# Fitting a minibinder to a mixed surface on TusB

A binder that covers hydrophobic side chains must also accommodate the charged groups beside them, which are costly to take out of water. That was the problem posed by this site on sulfurtransferase complex subunit TusB from Aliagarivorans, where aromatic and aliphatic residues lie among acidic ones.

Target sequence: MLHILRHGAGSQQFAECLSALSGDDLLLLIEDGVYASNGFNEQISELDQQQRLYVLSADLDARGLKNGIGQCLDFAGWVRLLESTPSNLTW

Starting minibinder, 93 residues: SSPEEALEALLEAIENAGGDPNDVIKRLAGESPKAKKKFKAFLMMLGFVFEAHPEAKKVVAKEAIKLLKEEPNFEKVIDKLLNVLDDFVKKNQ

Folding the sequences together gives this model.
């Protein structure tokens, strides 16, 4: 399952998303969710170490953020993730 | 937003830009399941972009009108629209 997270650390949506992740799920950070790629959340870091964390580069650029953890994607990469995952959920 | 809502927004934007929204529907109707799945994924992503960047609607619509006339391969139409989005975001930082 692909989880798409639009909210940063400290939000209810962030906490609910991380609680809903299971062992093979992927996480894509978009919009304000991209701040977590530059944060200190341990669970986010573990996802990156497991190659399960993705970040939309357009939203990093829009916020003036440099690349943090996670695999950066362009819009074509986002479409490929959606094609390759059987289901998704948005937070 | 749903893929259905994103499609409605795209068709409306095409019409507002002076194109024929039926061109999208006609092209899609003849496509393989793979191409339809890619287009559905494109619509899902496009819904987020249109919500975050309403001005992207006109840009995508104008390019879609052009590409639907010029590019016979529908998957390439999608790929070129993705490039247009990348360029749009880079220019509007």
């Amino acid at each position: 399952m692909l989880h798409i997270l639009r909210h940063g650390a400290g939000s209810q949506q962030f906490a609910e998303c991380l609680s809903a992740l299971s062992g093979d799920d992927l996480l894509l950070l978009i919009e304000d969710g991209v701040y977590a790629s530059n944060g200190f959340n341990e669970q986010i870091s573990e996802l990156d170490q497991q190659q399960r964390l993705y970040v939309l580069s357009a939203d990093l650029d829009a916020r003036g953020l440099k690349n943090g953890i996670g695999q950066c994607l362009d819009f074509a990469g986002w479409v490929r993730l959606l094609e390759s995952t059987p289901s998704n959920l948005t937070w | 937003s749903s893929p259905e809502e994103a499609l409605e927004a795209l068709l409306e934007a095409i019409e507002n830009a002076g194109g024929d929204p039926n061109d999208v529907i006609k092209r899609l109707a003849g496509e393989s399941p793979k191409a339809k799945k890619k287009f559905k994924a494109f619509l899902m992503m496009l819904g987020f972009v249109f919500e975050a960047h309403p001005e992207a609607k006109k840009v995508v619509a104008k390019e879609a009108i052009k590409l639907l006339k010029e590019e016979p391969n529908f998957e390439k139409v999608i790929d070129k629209l993705l490039n247009v989005l990348d360029d749009f975001v880079k220019k509007n930082q």

All structures were models, and computation, not experiment, decided whether a mutation strengthened binding, weakened it or left it alone. Each step mutated the template, meaning the best binder so far.

At the start, binder helix 3 lay against target W78, V79, L82 and E83, with its F48 reaching toward the target's I4, R6, I30 and T90. Binder helix 5 covered target A58, F75, A76 and V79.

## The helix 3 and helix 5 faces

Step 1 combined F48T on helix 3 with L82M on helix 5, for a large predicted loss. Binder F48 had packed against target I4, R6, I30, W78 and T90, and binder L82 against target F75, A76 and V79. The variant could not be placed reliably. Threonine probably covers too little of the ring's site, though the methionine may have contributed.

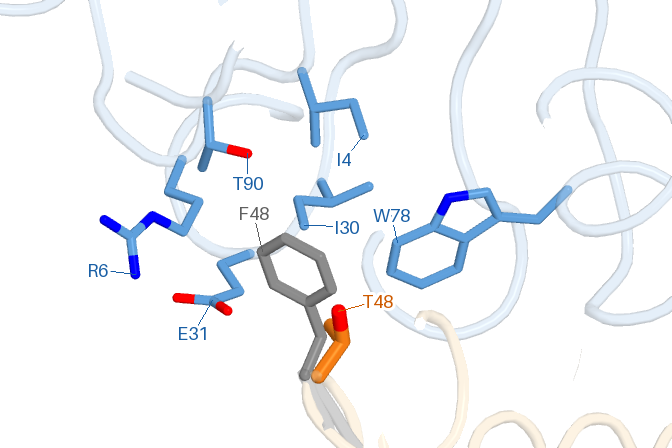
F48T laid onto the earlier design's pose near target I4, R6, I30, W78 and T90, with the old side chain gray, the new one orange and target residues blue. Here and below, any dashes link polar atoms that lie close in one sampled model; the description keeps to bonds found in a majority of the models.

In step 2, A41L and D86T were predicted to be very harmful. A41 on helix 3 had rested on target L82, while D86 on helix 5 sat near the like charge of target D74. No dependable complex emerged. Removing that repulsion should cost little, which suggests crowding by the leucine, although the pair was not separated.

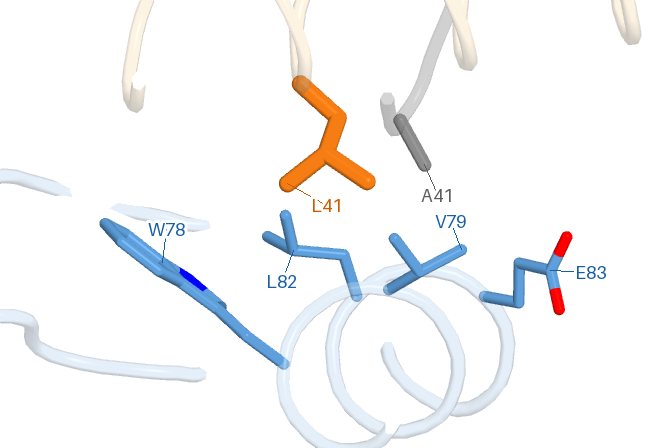
A41L beside target W78, V79, L82 and E83.

Step 3, K37I with F48W on helix 3, also gave a large predicted loss. K37 had packed on target E83 and hydrogen-bonded to its backbone, whereas isoleucine, with no side-chain donor, hardly reached it. Tryptophan kept target W78 and T90 but gave up I4, R6 and I30, so the bigger ring apparently fitted less well.

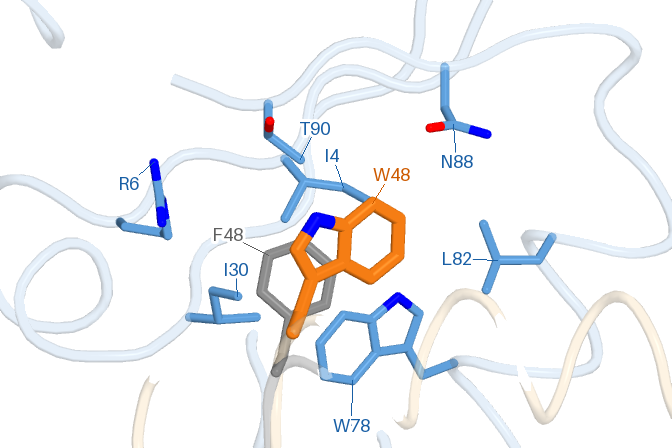
F48W among target I4, R6, I30, W78 and T90.

K38A on helix 3 and L85T on helix 5, paired in step 4, were predicted to be strongly harmful. The lysine had lain against target E83 and the leucine against target F75. Alanine only grazed E83, and threonine made no lasting contact. Both shorter side chains left target surface uncovered, a plausible cause.

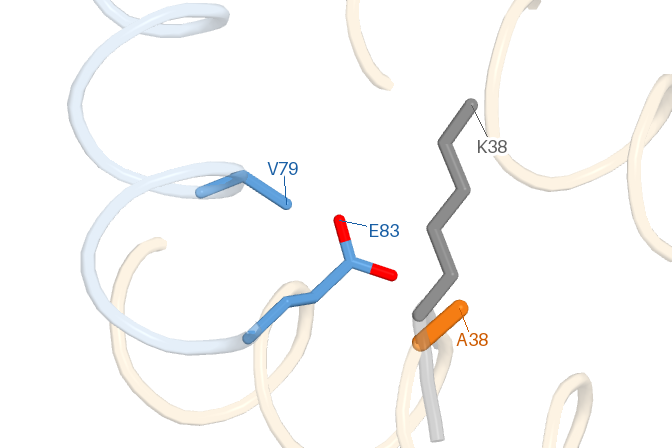
K38A near target V79 and E83.

Step 5 made D86N alone and brought a predicted gain. The aspartate had faced target D74, one acid against another. Asparagine hydrogen-bonded to D74 and to the backbone of target F75, and packed on both. An amide of nearly the same shape seems to have turned repulsion into attraction by supplying a donor. This variant became the template.

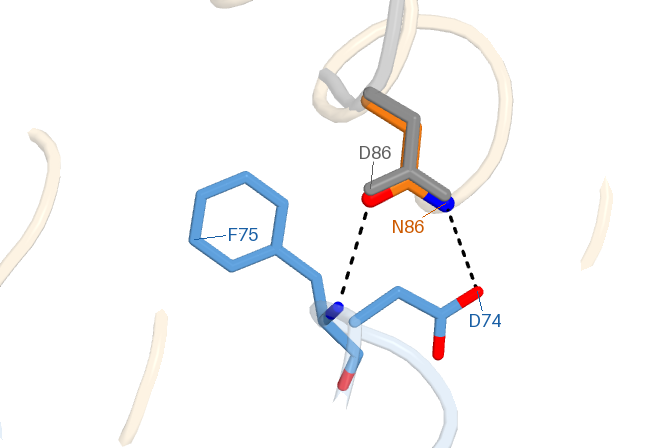
D86N beside target D74 and F75.

Step 6 introduced L82E and N86R on helix 5, and the predicted loss was large. The model no longer settled on a binding mode. Glutamate put a charge where leucine had covered target F75, A76 and V79. Arginine complements target D74 in charge, but may be too long to reproduce the asparagine's hydrogen bonds.

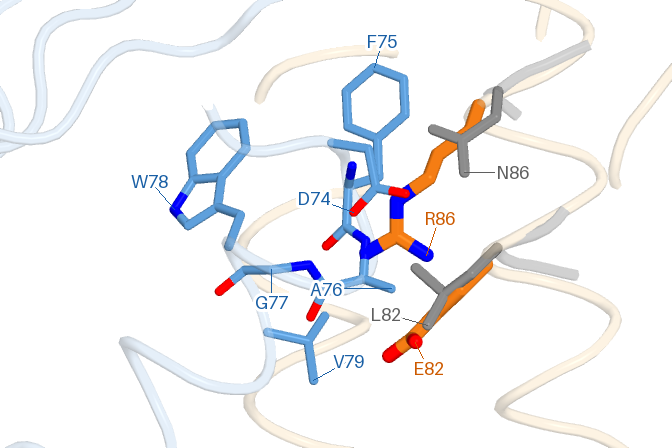
N86R and L82E laid onto the earlier design's pose near target D74, F75, A76 and V79.

## Around target V79 and L82, and the binder's tail

A41V, the only mutation in step 7, was predicted to be very harmful. Alanine had fitted against target L82, but with valine the binder's position became uncertain. Two extra methyl groups were enough, implying that helix 3 approaches too closely here for a branched side chain.

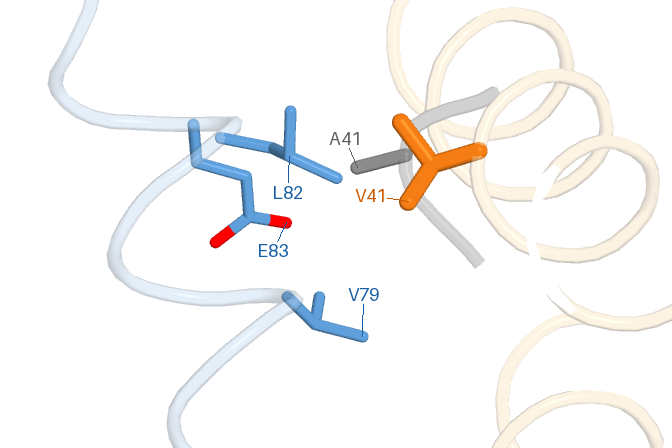
A41V near target V79, L82 and E83.

Step 8 paired M45F on helix 3 with the reversion N86D, at a large predicted loss. Phenylalanine touched target F75, W78 and V79, as methionine had, but binder F48, V49 and V89 lost their respective contacts with target R6, F75 and A58. The ring may have wedged the surfaces apart. Aspartate also gave up the hydrogen bonds gained in step 5, so the cost was probably shared.

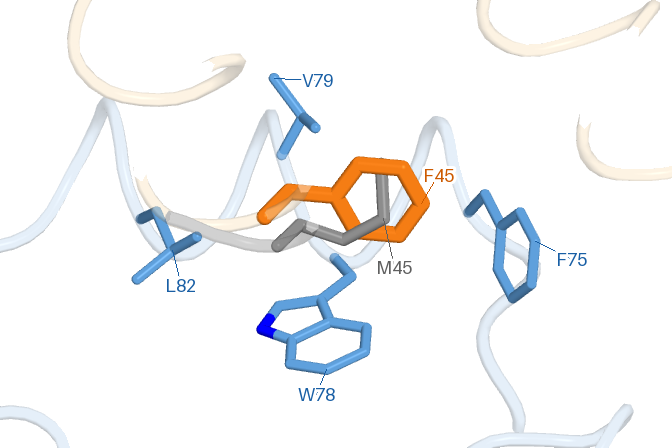
M45F against target F75, W78, V79 and L82.

For step 9, F42L on helix 3 produced a large predicted loss by itself. F42 had only brushed target V79, yet the variant had no reliable placement. The contacts do not explain this; the ring may support the binder's own fold.

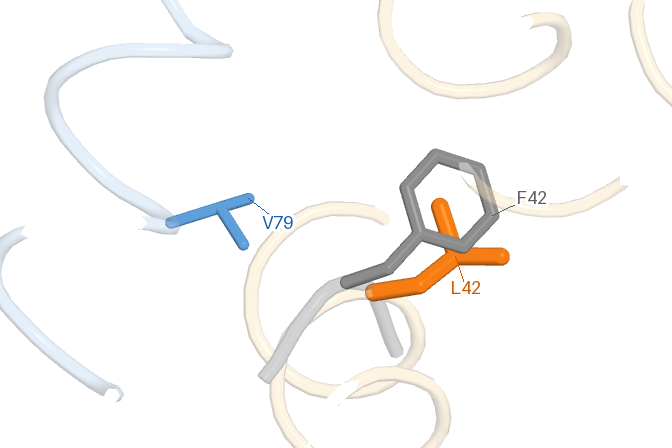
F42L near target V79.

Q93D, at the binder's C-terminus, was predicted to be harmful in step 10. Glutamine had packed on target D61 and A62. Aspartate scarcely reached them or A58, and binder N86 stopped packing on target D74. A shorter, negative side chain is probably a poor neighbour for D61.

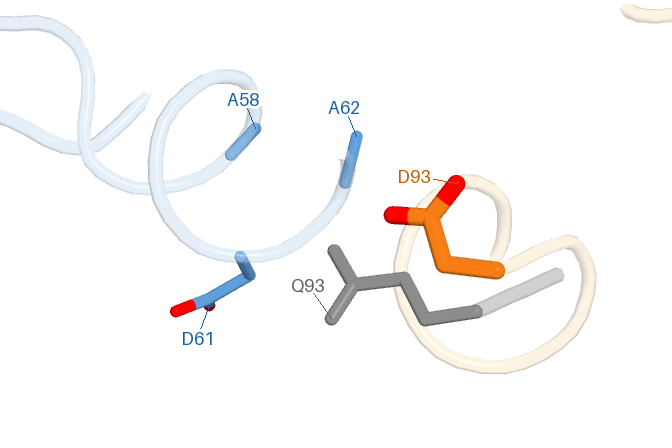
Q93D near target A58, D61 and A62.

Step 11 combined K37L with F42L, for a large predicted loss. Leucine could not supply the lysine's hydrogen bond to the backbone of target E83, and the complex was again poorly defined. Since F42L had done as much alone, this revealed little about binder position 37.

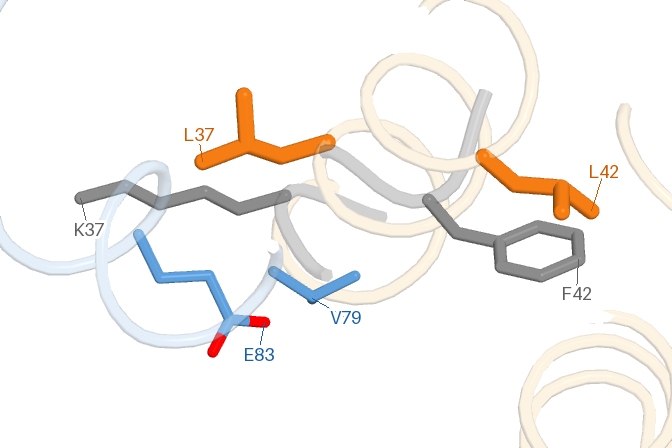
K37L and F42L near target V79 and E83.

## The acidic rims and the surface between them

In step 12, A52K on helix 3 and L82A on helix 5 gave a predicted gain. A52 had made no steady contact, but lysine packed on target E31 and formed a salt bridge with D59, despite the nearby positive charge of target R63. Alanine at binder 82 kept target A76 while releasing F75 and V79, and binder F42 now packed on V79.

Binder E75 came near the like charge of target E83, and binder K37 and V89 lost some packing. The new charge pair, a closer seating of the helices, or both could explain the net benefit. Both mutations entered the template.

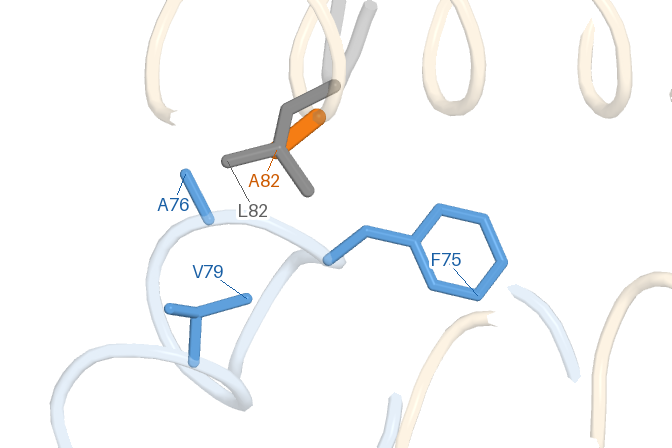
L82A beside target F75, A76 and V79.

Step 13, K38Q with F48K, was predicted to be strongly harmful. Glutamine retained the lysine's contact with target E83 but lost V79. Lysine at 48 touched target W78 and hydrogen-bonded to T90, but abandoned I30. One hydrogen bond probably could not repay placing a charge on this largely hydrophobic patch, though K38Q also removed a positive charge near E83.

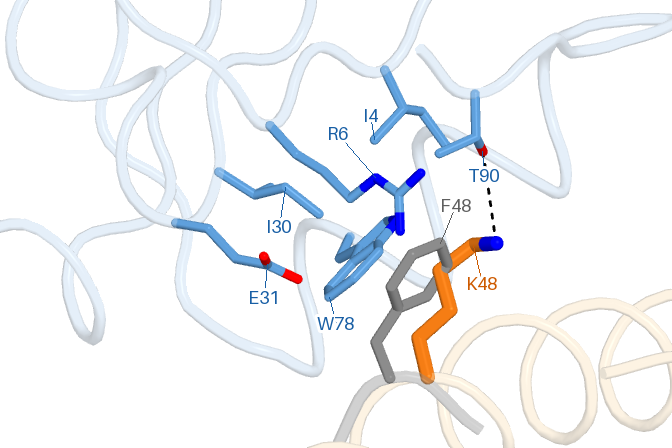
F48K among target I30, W78 and T90.

I78D on helix 5 and Q93K in the tail led to a predicted loss in step 14. The isoleucine had been just within reach of target V79, and aspartate made no stable contact. Lysine packed on target A62, without the glutamine's contact with D61 or its hydrogen bond, in this template, to the A58 backbone. A positive charge near D61 therefore did not ensure a salt bridge, although I78D may have caused some of the loss.

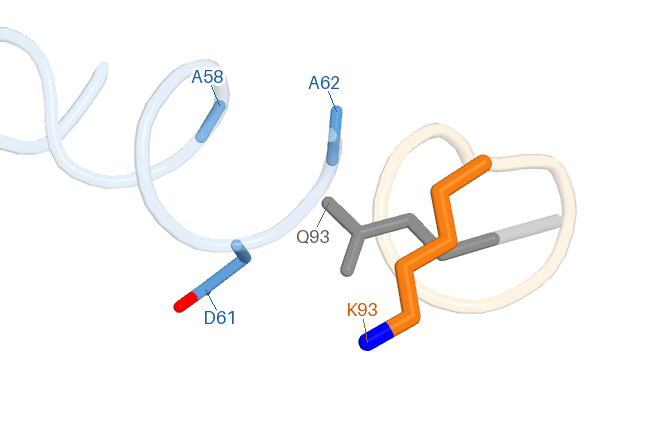
Q93K near target A58, D61 and A62.

Step 15 tried A41R and K52F, with a large predicted loss. No trustworthy complex remained. Arginine was probably too bulky for the alanine's place against target L82 and E83, and phenylalanine could not replace the lysine's salt bridge to target D59.

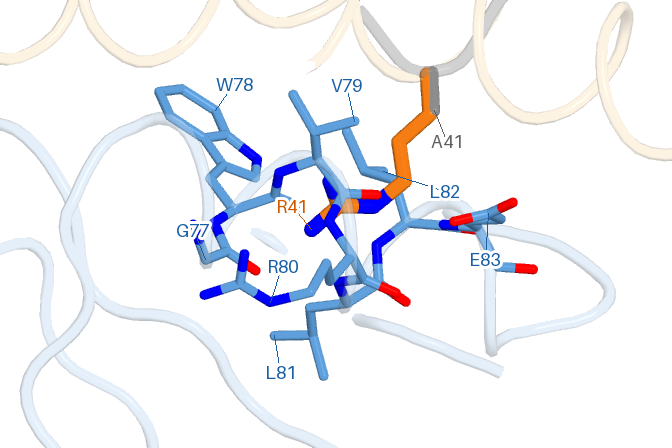
A41R laid onto the earlier design's pose near target V79, L82 and E83.

K37M and F48L together were predicted to be harmless in step 16. Methionine lost the hydrogen bond to the target E83 backbone. Leucine kept target W78 and T90 and exchanged I30 for I4. Binder E51 gained a salt bridge with target R6, while binder K52 lost its own with D59. These trades apparently balanced, and the template was retained.

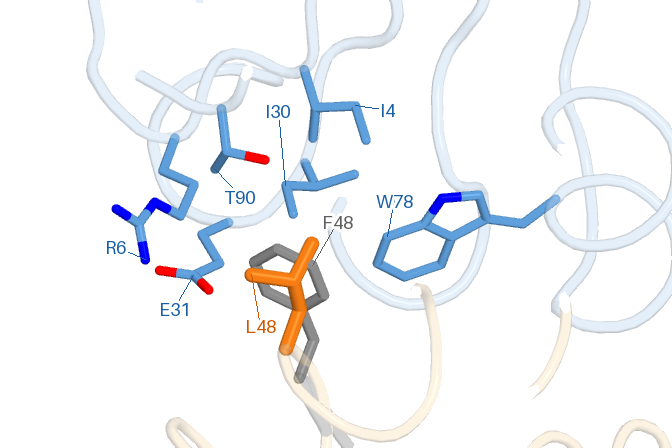
F48L among target I4, R6, I30, W78 and T90.

In step 17, K34I on helix 3 and K52F caused a large predicted loss. Binder K34 had formed a salt bridge with target E83, which isoleucine barely met. Phenylalanine at 52 left target E31 and D59 for R6. Binder H53 gained a hydrogen bond to E31, but binder K37 lost its bond to the E83 backbone. Removing positive charge at both acidic rims likely outweighed the new contacts.

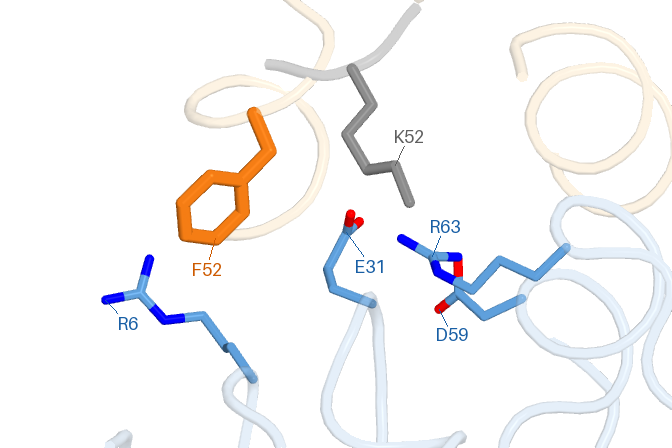
K52F near target R6, E31, D59 and R63.

## Helix 3 along target W78

Step 18 made F48Y alone and was predicted to be neutral. Tyrosine kept target I30 and W78, released T90, reached E31, L56 and F75, and hydrogen-bonded to D59. Binder K52 switched its salt bridge from target D59 to E31. The hydroxyl may simply have replaced one polar partner of D59 with another. The template kept phenylalanine.

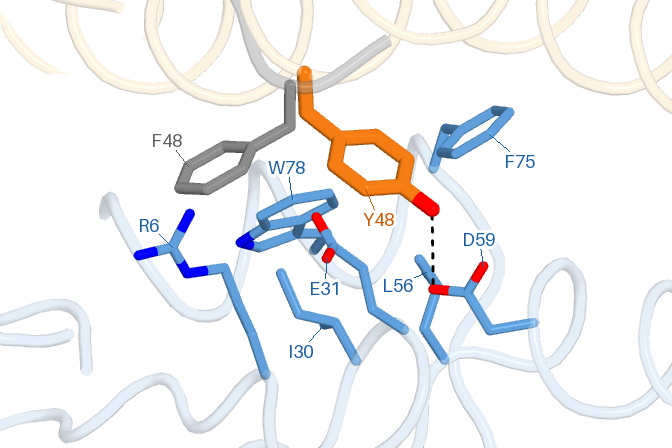
F48Y among target I30, E31, L56, D59, F75 and W78.

Step 19 paired A41S with M45V and yielded a predicted gain. Serine kept the alanine's packing on target L82 and added a hydrogen bond to the E83 backbone. Valine covered target F75, W78 and V79, as methionine had. Binder F48 shifted from target T90 toward E31 and L56, and binder K52 lost its bridge to D59 but paired with E31.

Serine probably fits where valine, leucine and arginine did not because it adds only a hydroxyl, and a compact residue at 45 may let the helix settle closer. Neither was tested alone, and both were carried forward.

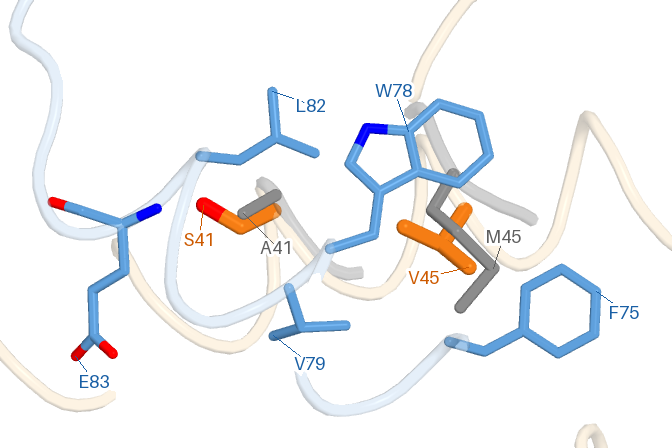
M45V and A41S against target F75, W78, V79, L82 and E83.

## What the TusB surface asks for

The best design carried A41S, M45V, A52K, L82A and D86N. Its modelled interface was confident, and its predicted gain over the start was large.

Final sequence: SSPEEALEALLEAIENAGGDPNDVIKRLAGESPKAKKKFKSFLMVLGFVFEKHPEAKKVVAKEAIKLLKEEPNFEKVIDKLANVLNDFVKKNQ

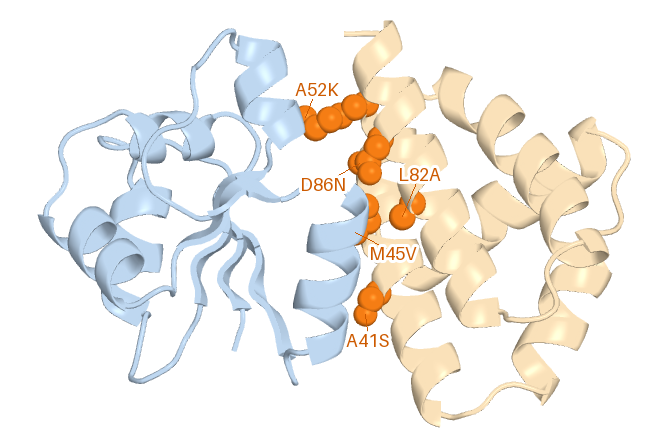
The whole final complex, with the target pale blue, the binder pale orange and side chains that differ from the start as orange spheres.

The predictions favor close hydrophobic cover over target F75, W78, V79 and L82, supplied by binder M44, V45, F48, V49, L85 and V89. Binder 41 should stay small, as alanine or serine, and binder 42 should keep its phenylalanine. Position 48 suits phenylalanine or tyrosine, and leucine was tolerated alongside K37M. Valine at 45 and alanine at 82 were favored, each as part of a pair.

Around this core, the models favor hydrogen-bond donors and well-placed positive charges. The clearest case is asparagine at binder 86, facing target D74 and the F75 backbone. Binder lysines 34, 37 and 38 meet target E83, lysine 52 meets target E31 or D59, and glutamine 93 lies along target A58, D61 and A62.

The predictions argue against bulk at binder 41 and acids at 86 or 93. With less certainty, because these came in pairs, they also disfavor a ring at 45 or 52, threonine, lysine or tryptophan at 48, and charge against the target's hydrophobic core.